A leucine that projected from a helix, with an asparagine one turn further along, marked this site on a thioredoxin-like fold domain-containing protein from the Patescibacteria group. The binder was a 123-residue nanobody. All structures and effects described here came from computation, and none was measured in an experiment.

Target sequence: MRIQLYDRGTPQGKLMFANIEAICQRLQIDYDPEYIQDMNRVYSMGLQGKTILLINNKVALIDKYPPLRELEALISDYIK

Starting nanobody: QVQLQESGGGLVQAGDSLRLSCAASGRSISEYSMGWFRQAPGKEREFVAASVFTTTYADSVKGRFTISRNNAKNTVYLQMNSLKPEDTAVYYCVAWNGPPTDDDDSDDIEIYWGQGTQVTVSS

Structure prediction before any mutation:
């Protein structure tokens, strides 16, 4: 499972990434999540936003910062 | 609603240790995820350490820095060992993932920052 958070360095994005790291450790996800400040790839896909979460190359969230429990549930669904 | 005040910064030599403290008031730190960020002059604020379910660290500080809590004192710590000149920054305590404050905040993280404490590491 590959988790990529695209964010140009917003406070919300950086804290969301800290949440994602903690979730990945708790769920024992093999690949480290990536924090990516260069937005070029997601913009070339036709996406728009300040903070974009991709899971397995599919859009999971755009400009949304769910509470920790909801974010964990969202990521957990991709394990199954 | 939680208020955070950092202390323990100062001027030290490369290789020294420092322990930063973040005293919280208004709310218990047990209700929050707690963390540390730092900002060097002319740079964006960067992640250092977080205590969420577990502890996580920036690669640049792993093995040297340790985040911890004392719930009885309502205080979060950052133990910094083997300090390097590149660790020079203002260090900020942060709290998030706390109790909801209103119905409209589902799209935003409520973030509580301290005022910062300066750490300067000379060669």
């Amino acid at each position: 499972m590959r988790i990529q958070l695209y964010d140009r360095g917003t406070p919300q994005g950086k804290l969301m990434f800290a949440n994602i790291e903690a979730i990945c450790q708790r769920l024992q996800i093999d690949y480290d999540p990536e924090y990516i400040q260069d937005m070029n790839r997601v913009y070339s896909m036709g996406l728009q936003g300040k903070t974009i979460l991709l899971i397995n190359n599919k859009v999971a969230l755009i400009d949304k910062y769910p509470p920790l429990r909801e974010l964990e549930a969202l990521i957990s669904d991709y394990i199954k | 609603q939680v208020q955070l005040q950092e202390s323990g910064g100062g001027l030290v030599q490369a290789g020294d240790s420092l322990r930063l403290s973040c005293a919280a008031s208004g709310r218990s730190i047990s209700e929050y995820s707690m963390g540390w960020f730092r900002q060097a002059p002319g740079k964006e604020r960067e992640f250092v350490a977080a205590s969420v379910f577990t502890t996580t660290y920036a690669d640049s500080v792993k093995g040297r820095f340790t985040i911890s809590r004392n719930n009885a004192k309502n205080t979060v710590y950052l133990q910094m060992n083997s300090l390097k000149p590149e660790d020079t920054a203002v260090y900020y305590c942060v709290a998030w993932n706390g109790p909801p404050t209103d119905d409209d905040d589902s799209d935003d993280i409520e973030i509580y920052w301290g005022q910062g404490t300066q750490v300067t590491v000379s060669s």

Residues are numbered sequentially along each chain, without an antibody numbering scheme. The leucine and asparagine were the target's L15 and N19, on a helix that ran through P11 to R26. Beside it, a loop containing K64, Y65, P66 and P67 led into another helix bearing L68, R69, E70 and E72.

The nanobody's CDR2 lay near the target's A22, R26 and L68, its CDR3 stretched from L15 and N19 to the loop, and its framework residues F37 and R45 met the target's K14. Each round changed the template, meaning the best design so far, which was initially the starting nanobody.

## Round 1: N97->D and I109->M

Relative to the template, N97->D with I109->M, both in CDR3, made the predicted interaction neither stronger nor weaker. Binder D97 kept the asparagine's hydrogen bond to target N19 and added one to the backbone of L68. Binder I109 had touched target M16 and Y65, whereas methionine also reached Q12, L15 and P67 and formed a backbone hydrogen bond with Y65. The extra contacts brought no net benefit, and the pair was not kept.

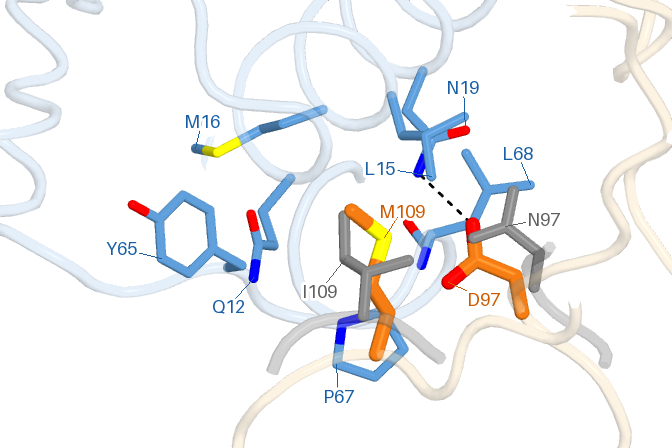
I109->M and N97->D near target M16, N19, Y65 and L68, with old side chains in gray, new ones in orange and target residues in blue. In every panel, a dashed line is a polar contact in that particular model; some don't hold up in repeat predictions, and the text doesn't count them.

## Round 2: I109->M

Following I109->M alone, the target was predicted to be bound better than by the template. The longer, unbranched side chain added target L15 and P67 to its contacts with M16 and Y65, and its backbone bonded to that of Y65. Binder D108 and N97 also gained hydrogen bonds, to the backbones of target Y65 and L68 respectively. Flexible methionine probably fitted this nonpolar patch better and let CDR3 settle against the loop. By comparison, the aspartate in round 1 seemed to have cancelled the benefit. M109 entered the template.

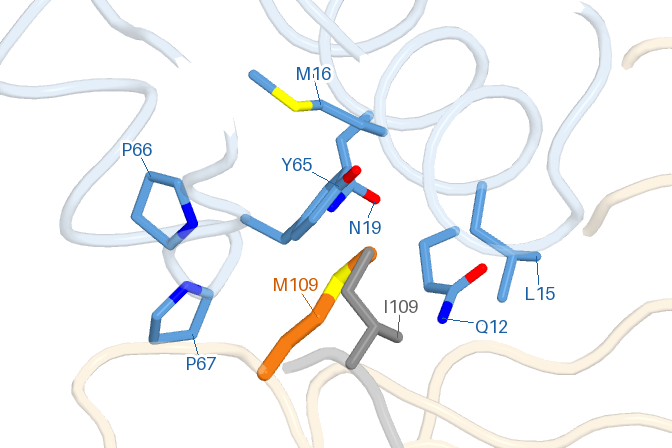
I109->M beside target L15, M16, Y65 and P67.

## Round 3: V52->W

The predicted effect of V52->W in CDR2 was weaker binding. Tryptophan touched the same target residues as valine, A22 and L68, but binder F53 lost contact with R26 and L68, and binder T54 lost its hydrogen bond to Q25. The bulky ring probably pushed its neighbours off the target. Valine stayed.

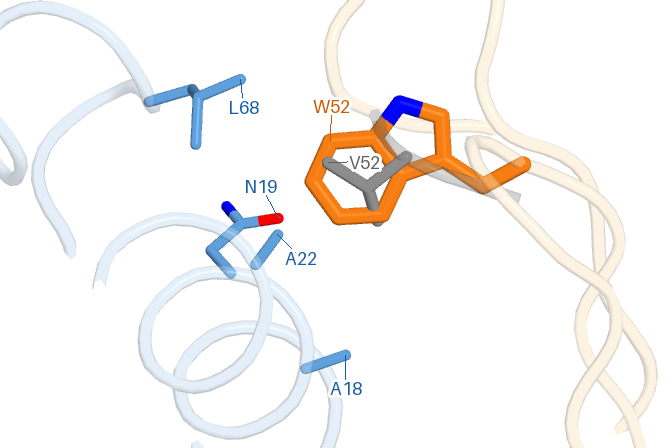
V52->W near target A22 and L68.

## Round 4: N97->F

With N97->F in CDR3, predicted binding came out weaker than for the template. Asparagine had hydrogen-bonded to target N19 and the L68 backbone, which a phenyl ring cannot do. The pose shifted, and the ring lay against target Q12, L15, M16 and Y65. Binder S33 picked up N19, but binder V94 and M109 lost L15, and F37 lost K14. The ring may have competed for a patch that M109 already filled, and it was not kept.

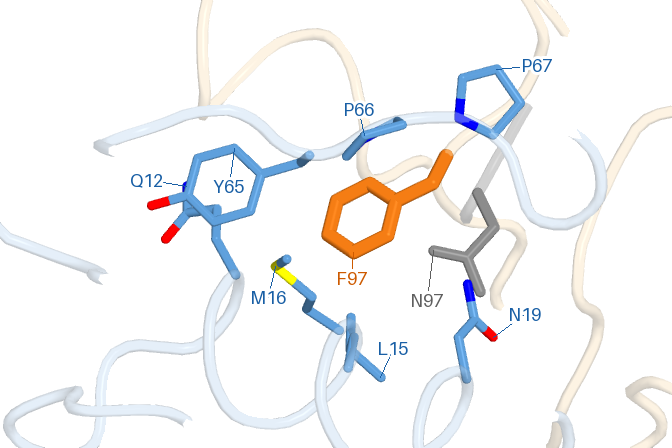
N97->F near target Q12, L15, M16 and Y65, with the old binder laid onto the new pose.

## Round 5: V52->M

In the V52->M variant, the modelled interaction with the target was preserved. Methionine retained valine's contacts with target A22 and L68 and extended to N19. It could presumably bend into a space that tryptophan had crowded, but it offered no advantage, so the template was unchanged.

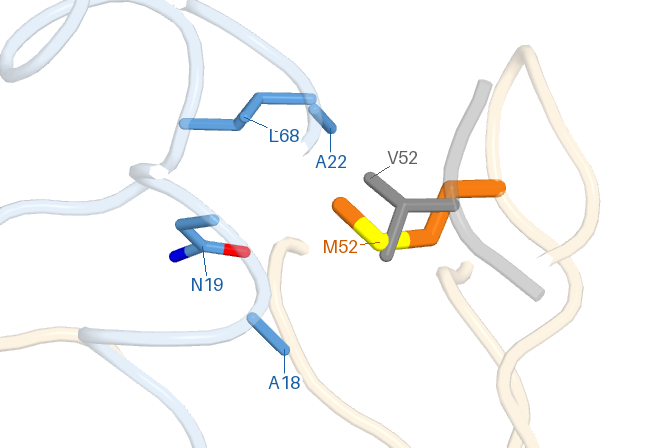
V52->M beside target N19, A22 and L68.

## Round 6: T54->F

Relative to the template, T54->F in CDR2 left the predicted interaction about as strong as before. Threonine's hydrogen bond to target Q25 gave way to a ring resting against Q25 and R26. These long polar side chains also offer nonpolar surface, which may have made the trade even. Threonine was retained.

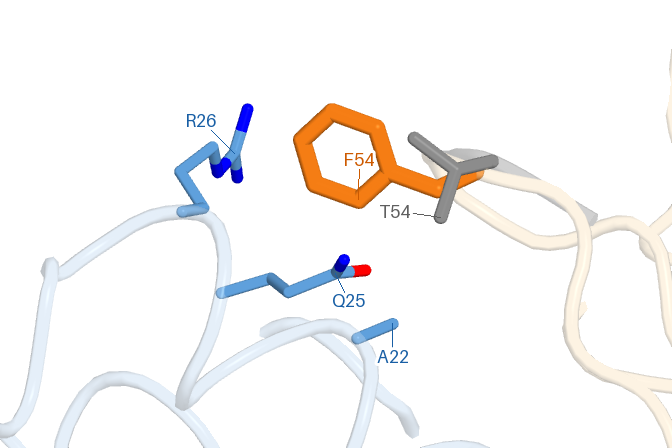
T54->F beside target Q25 and R26.

## Round 7: D107->Q

Following D107->Q in CDR3, the target was expected to be bound about as well as by the template. Binder D107 had formed a salt bridge with target K64 in the starting design, but in the current template it only grazed Y65, P66, P67 and E70. Glutamine was similarly peripheral, which suggested that the charge mattered little here. The change was not adopted.

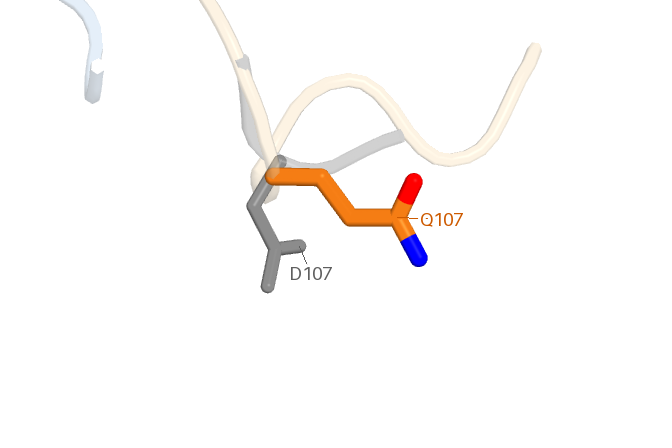
D107->Q, with no target residue close enough to be drawn.

## Round 8: W96->M and I111->L

The expected effect of W96->M with I111->L, both in CDR3, was much weaker binding. Binder W96 had covered target L15 and hydrogen-bonded to N19, and methionine kept only the L15 contact. Neighbouring N97 lost its hold on target N19 and L68, although binder S33 gained a bond to N19. Leucine at 111 kept target Q12 and L15 and added P11. The lost contacts pointed toward position 96, but this round could not separate the changes. Neither was kept.

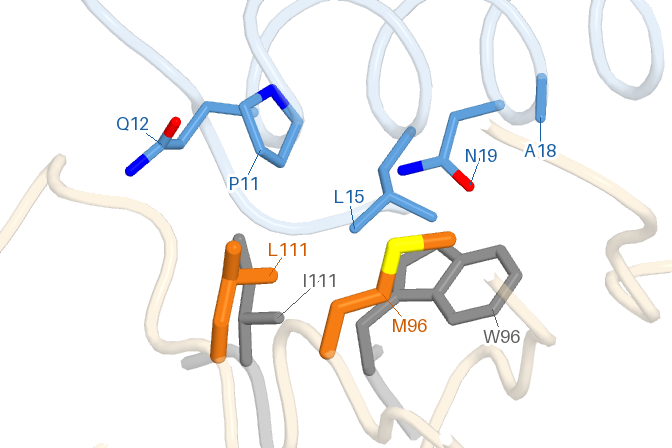
W96->M and I111->L near target P11, Q12, L15 and N19.

## Round 9: W96->D

With W96->D, computed binding came out far weaker than for the template. Aspartate still touched target L15 but made no bond to N19. Binder N97 again lost N19 and L68, and the bond from binder S33 to N19 did not make up for it. Tryptophan combines a broad nonpolar face with a hydrogen-bond donor, a pairing that seemed well matched to adjacent L15 and N19. It remained in the template.

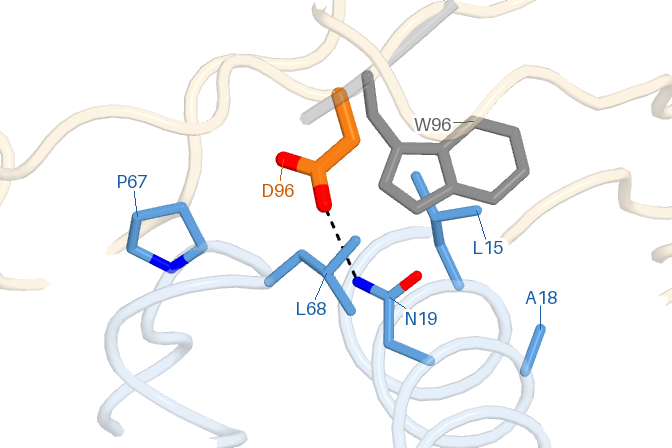
W96->D near target L15 and N19.

## Round 10: V52->L and D107->V

In the variant with V52->L in CDR2 and D107->V in CDR3, the predicted interaction was weakened. Leucine kept target L68 but exchanged A22 for N19, while valine at 107 made a contact with target K64 that the template's aspartate lacked. These contacts did not explain the decline or assign it to either change. Both were dropped.

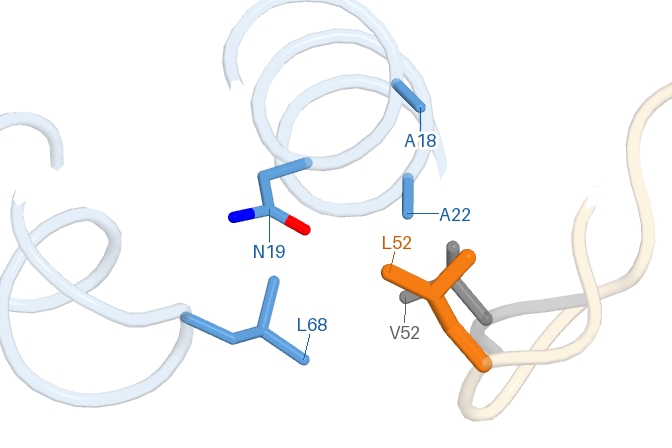
V52->L near target N19, A22 and L68.

## Round 11: T54->Y and M109->I

Relative to the template, T54->Y in CDR2 with M109->I in CDR3 made the modelled interaction weaker. Tyrosine gave up the hydrogen bond to target Q25 and leaned on Q25 and R26, much as phenylalanine had. Isoleucine lost target L15 and P67, and the bonds from binder residues 97, 108 and 109 to the target backbone disappeared. Given rounds 2 and 6, the return to isoleucine was the likelier cause. The template stood.

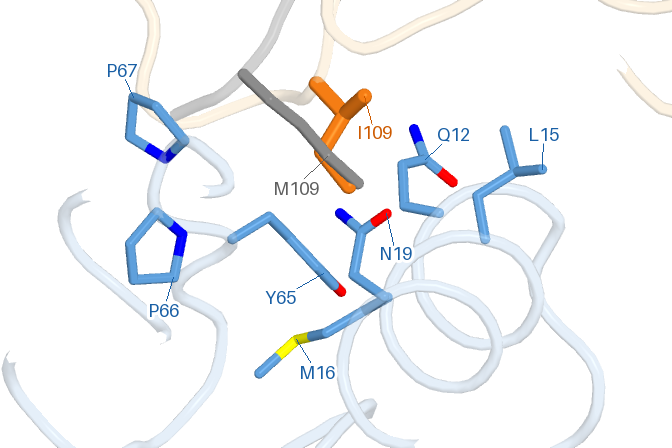
M109->I beside target L15, M16, Y65 and P67.

## Round 12: F53->I

Following F53->I in CDR2, the target was predicted to be bound about as well as by the template. Phenylalanine had lain among target A22, I23, R26 and L68, and isoleucine held all of these except I23. A smaller nonpolar side chain was apparently adequate between the helices, but it was not carried forward.

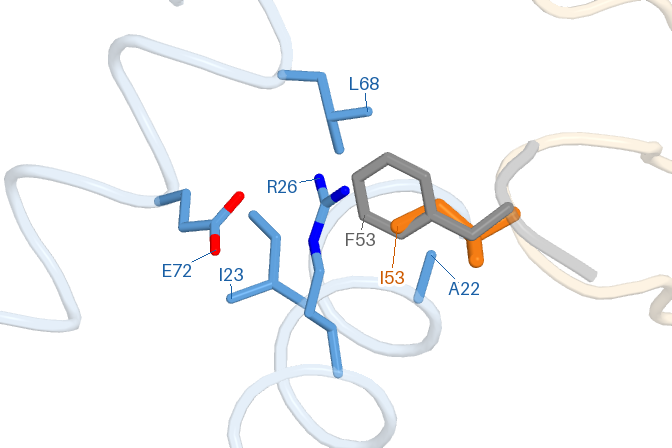
F53->I among target A22, I23, R26 and L68.

## Round 13: F53->W

The predicted effect of F53->W was stronger binding. Tryptophan kept phenylalanine's contacts with target A22, I23, R26 and L68 and also reached E72. Unlike position 52, this position appeared to have room for a large ring, which could span the helices more fully. W53 joined M109 in the template.

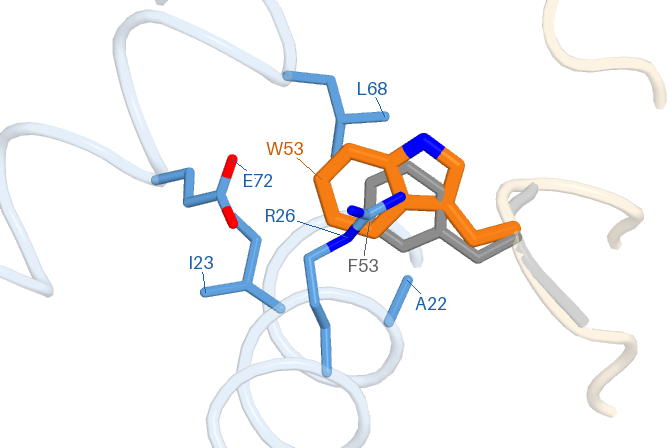
F53->W among target A22, I23, R26, L68 and E72.

## Round 14: W96->G

With W96->G in CDR3, predicted binding came out much weaker than for the template. Glycine scarcely reached target L15 and had no side chain to bond with N19. Binder N97 lost target L68, and binder R45 lost its bond to K14. New contacts from binder S33, F37 and F47 did not compensate. As with the other replacements, removing the ring appeared to unsettle its surroundings, so W96 stayed.

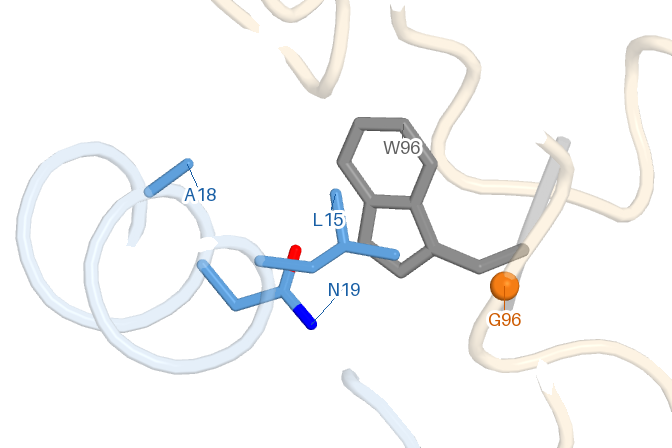
W96->G near target L15, A18 and N19.

## Round 15: D107->T and I111->P

In the variant with D107->T and I111->P, both in CDR3, the computed interaction was weakened. Threonine skimmed the target as lightly as aspartate had. Proline kept isoleucine's contact with target L15 but lost Q12, and binder M109 lost P67. Proline's short, constrained ring may have distorted this end of CDR3, though it was not tested alone. Neither change was kept.

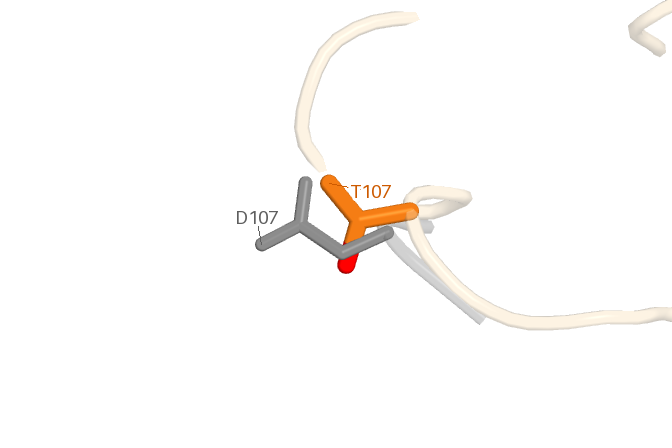
D107->T, with no target residue near enough to be shown.

## Round 16: N97->R and P99->Y

Relative to the template, N97->R with P99->Y, both in CDR3, made the predicted interaction stronger. The pose shifted. Arginine gave up asparagine's bonds to target N19 and L68 and found no stable partner. Tyrosine, replacing a proline with no lasting contact, formed a backbone hydrogen bond with target Y65.

Binder S33 bonded to N19, and binder W96 gained target A18 and a bond to the L15 backbone. Meanwhile, binder V52 lost A18, W53 lost A22, and D108 lost its bond to Y65. Replacing proline frees a backbone NH and may have let CDR3 rearrange, but neither change could be credited alone. Both entered the template.

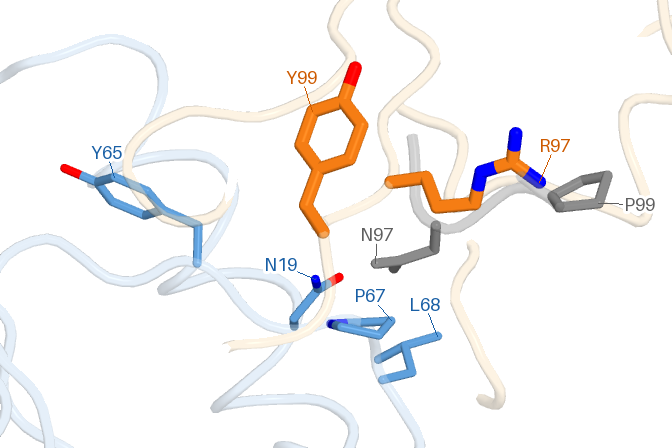
N97->R and P99->Y near target N19, Y65, P67 and L68.

## Round 17: T101->S

Following T101->S in CDR3, the target was expected to be bound about as well as by the template. Serine preserved threonine's side-chain and backbone hydrogen bonds to target E70. It lost the close packing against P66 and E70, and binder S106 lost its packing against K64. The hydrogen bonds thus seemed to matter more than the methyl group. Threonine was left in place.

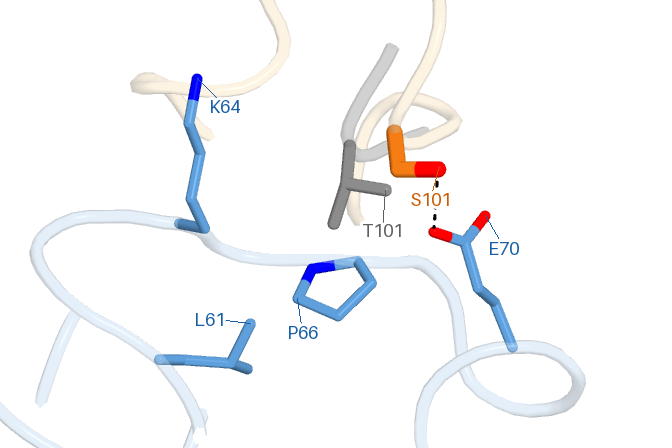
T101->S near target K64, P66 and E70.

## Round 18: S33->L

The computed effect of S33->L in CDR1 was much weaker binding. Serine had hydrogen-bonded to target N19, whereas leucine touched L68 in a shifted pose. Binder W96 lost target A18 and its bond to the L15 backbone, and binder T56 lost E21. Gains elsewhere, including contacts with target A22, R69 and E70, did not offset this. A larger side chain without a hydroxyl probably disrupted the arrangement around N19, and serine was retained.

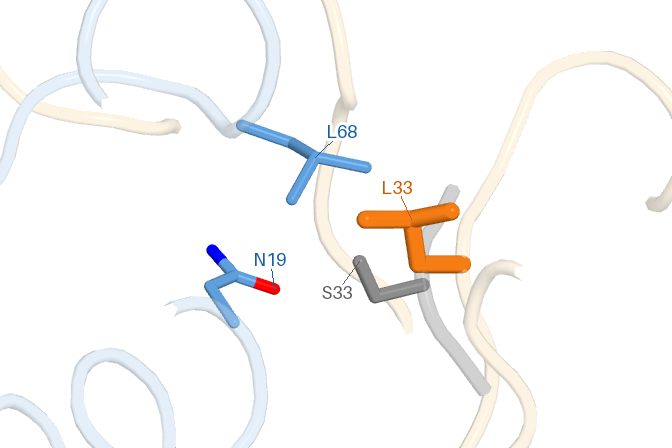
S33->L near target N19 and L68.

## The resulting design

The best design was the template from round 16, carrying F53->W, N97->R, P99->Y and I109->M. It was predicted to bind far better than the starting nanobody, and its interface was modelled with confidence.

Final nanobody: QVQLQESGGGLVQAGDSLRLSCAASGRSISEYSMGWFRQAPGKEREFVAASVWTTTYADSVKGRFTISRNNAKNTVYLQMNSLKPEDTAVYYCVAWRGYPTDDDDSDDMEIYWGQGTQVTVSS

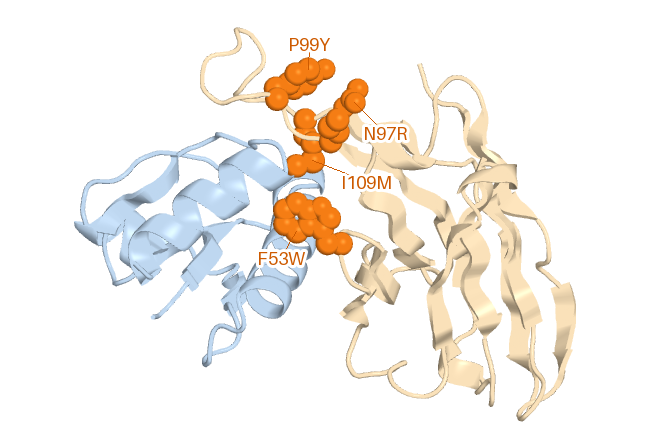
The whole final complex, with the target in pale blue, the binder in pale orange and side chains that differ from the start as orange spheres.

## What the target wanted

The predictions favored an interface centred on target L15 and N19. Tryptophan at binder position 96 covered the first and bonded to the second, supported in the final pose by a small hydroxyl side chain at 33. Flexible, nonpolar methionine at 109 suited target L15, M16 and Y65, with binder I111 alongside. Between the target's helices, the models preferred a large aromatic at 53, next to a compact or flexible nonpolar residue at 52.

Along the target's loop, the favored pose came with R97 and Y99 together, and used backbone bonds from binder Y99 and S106 to Y65. Either threonine or serine at 101 served target E70. Positions 54 and 107 tolerated the single changes tried, without gain.

The predictions argued against replacing W96, putting leucine at 33, crowding 52 with tryptophan, placing phenylalanine at 97 or returning to isoleucine at 109, and less certainly against proline at 111. Added contacts were no advantage when neighbouring residues lost their hold on the target.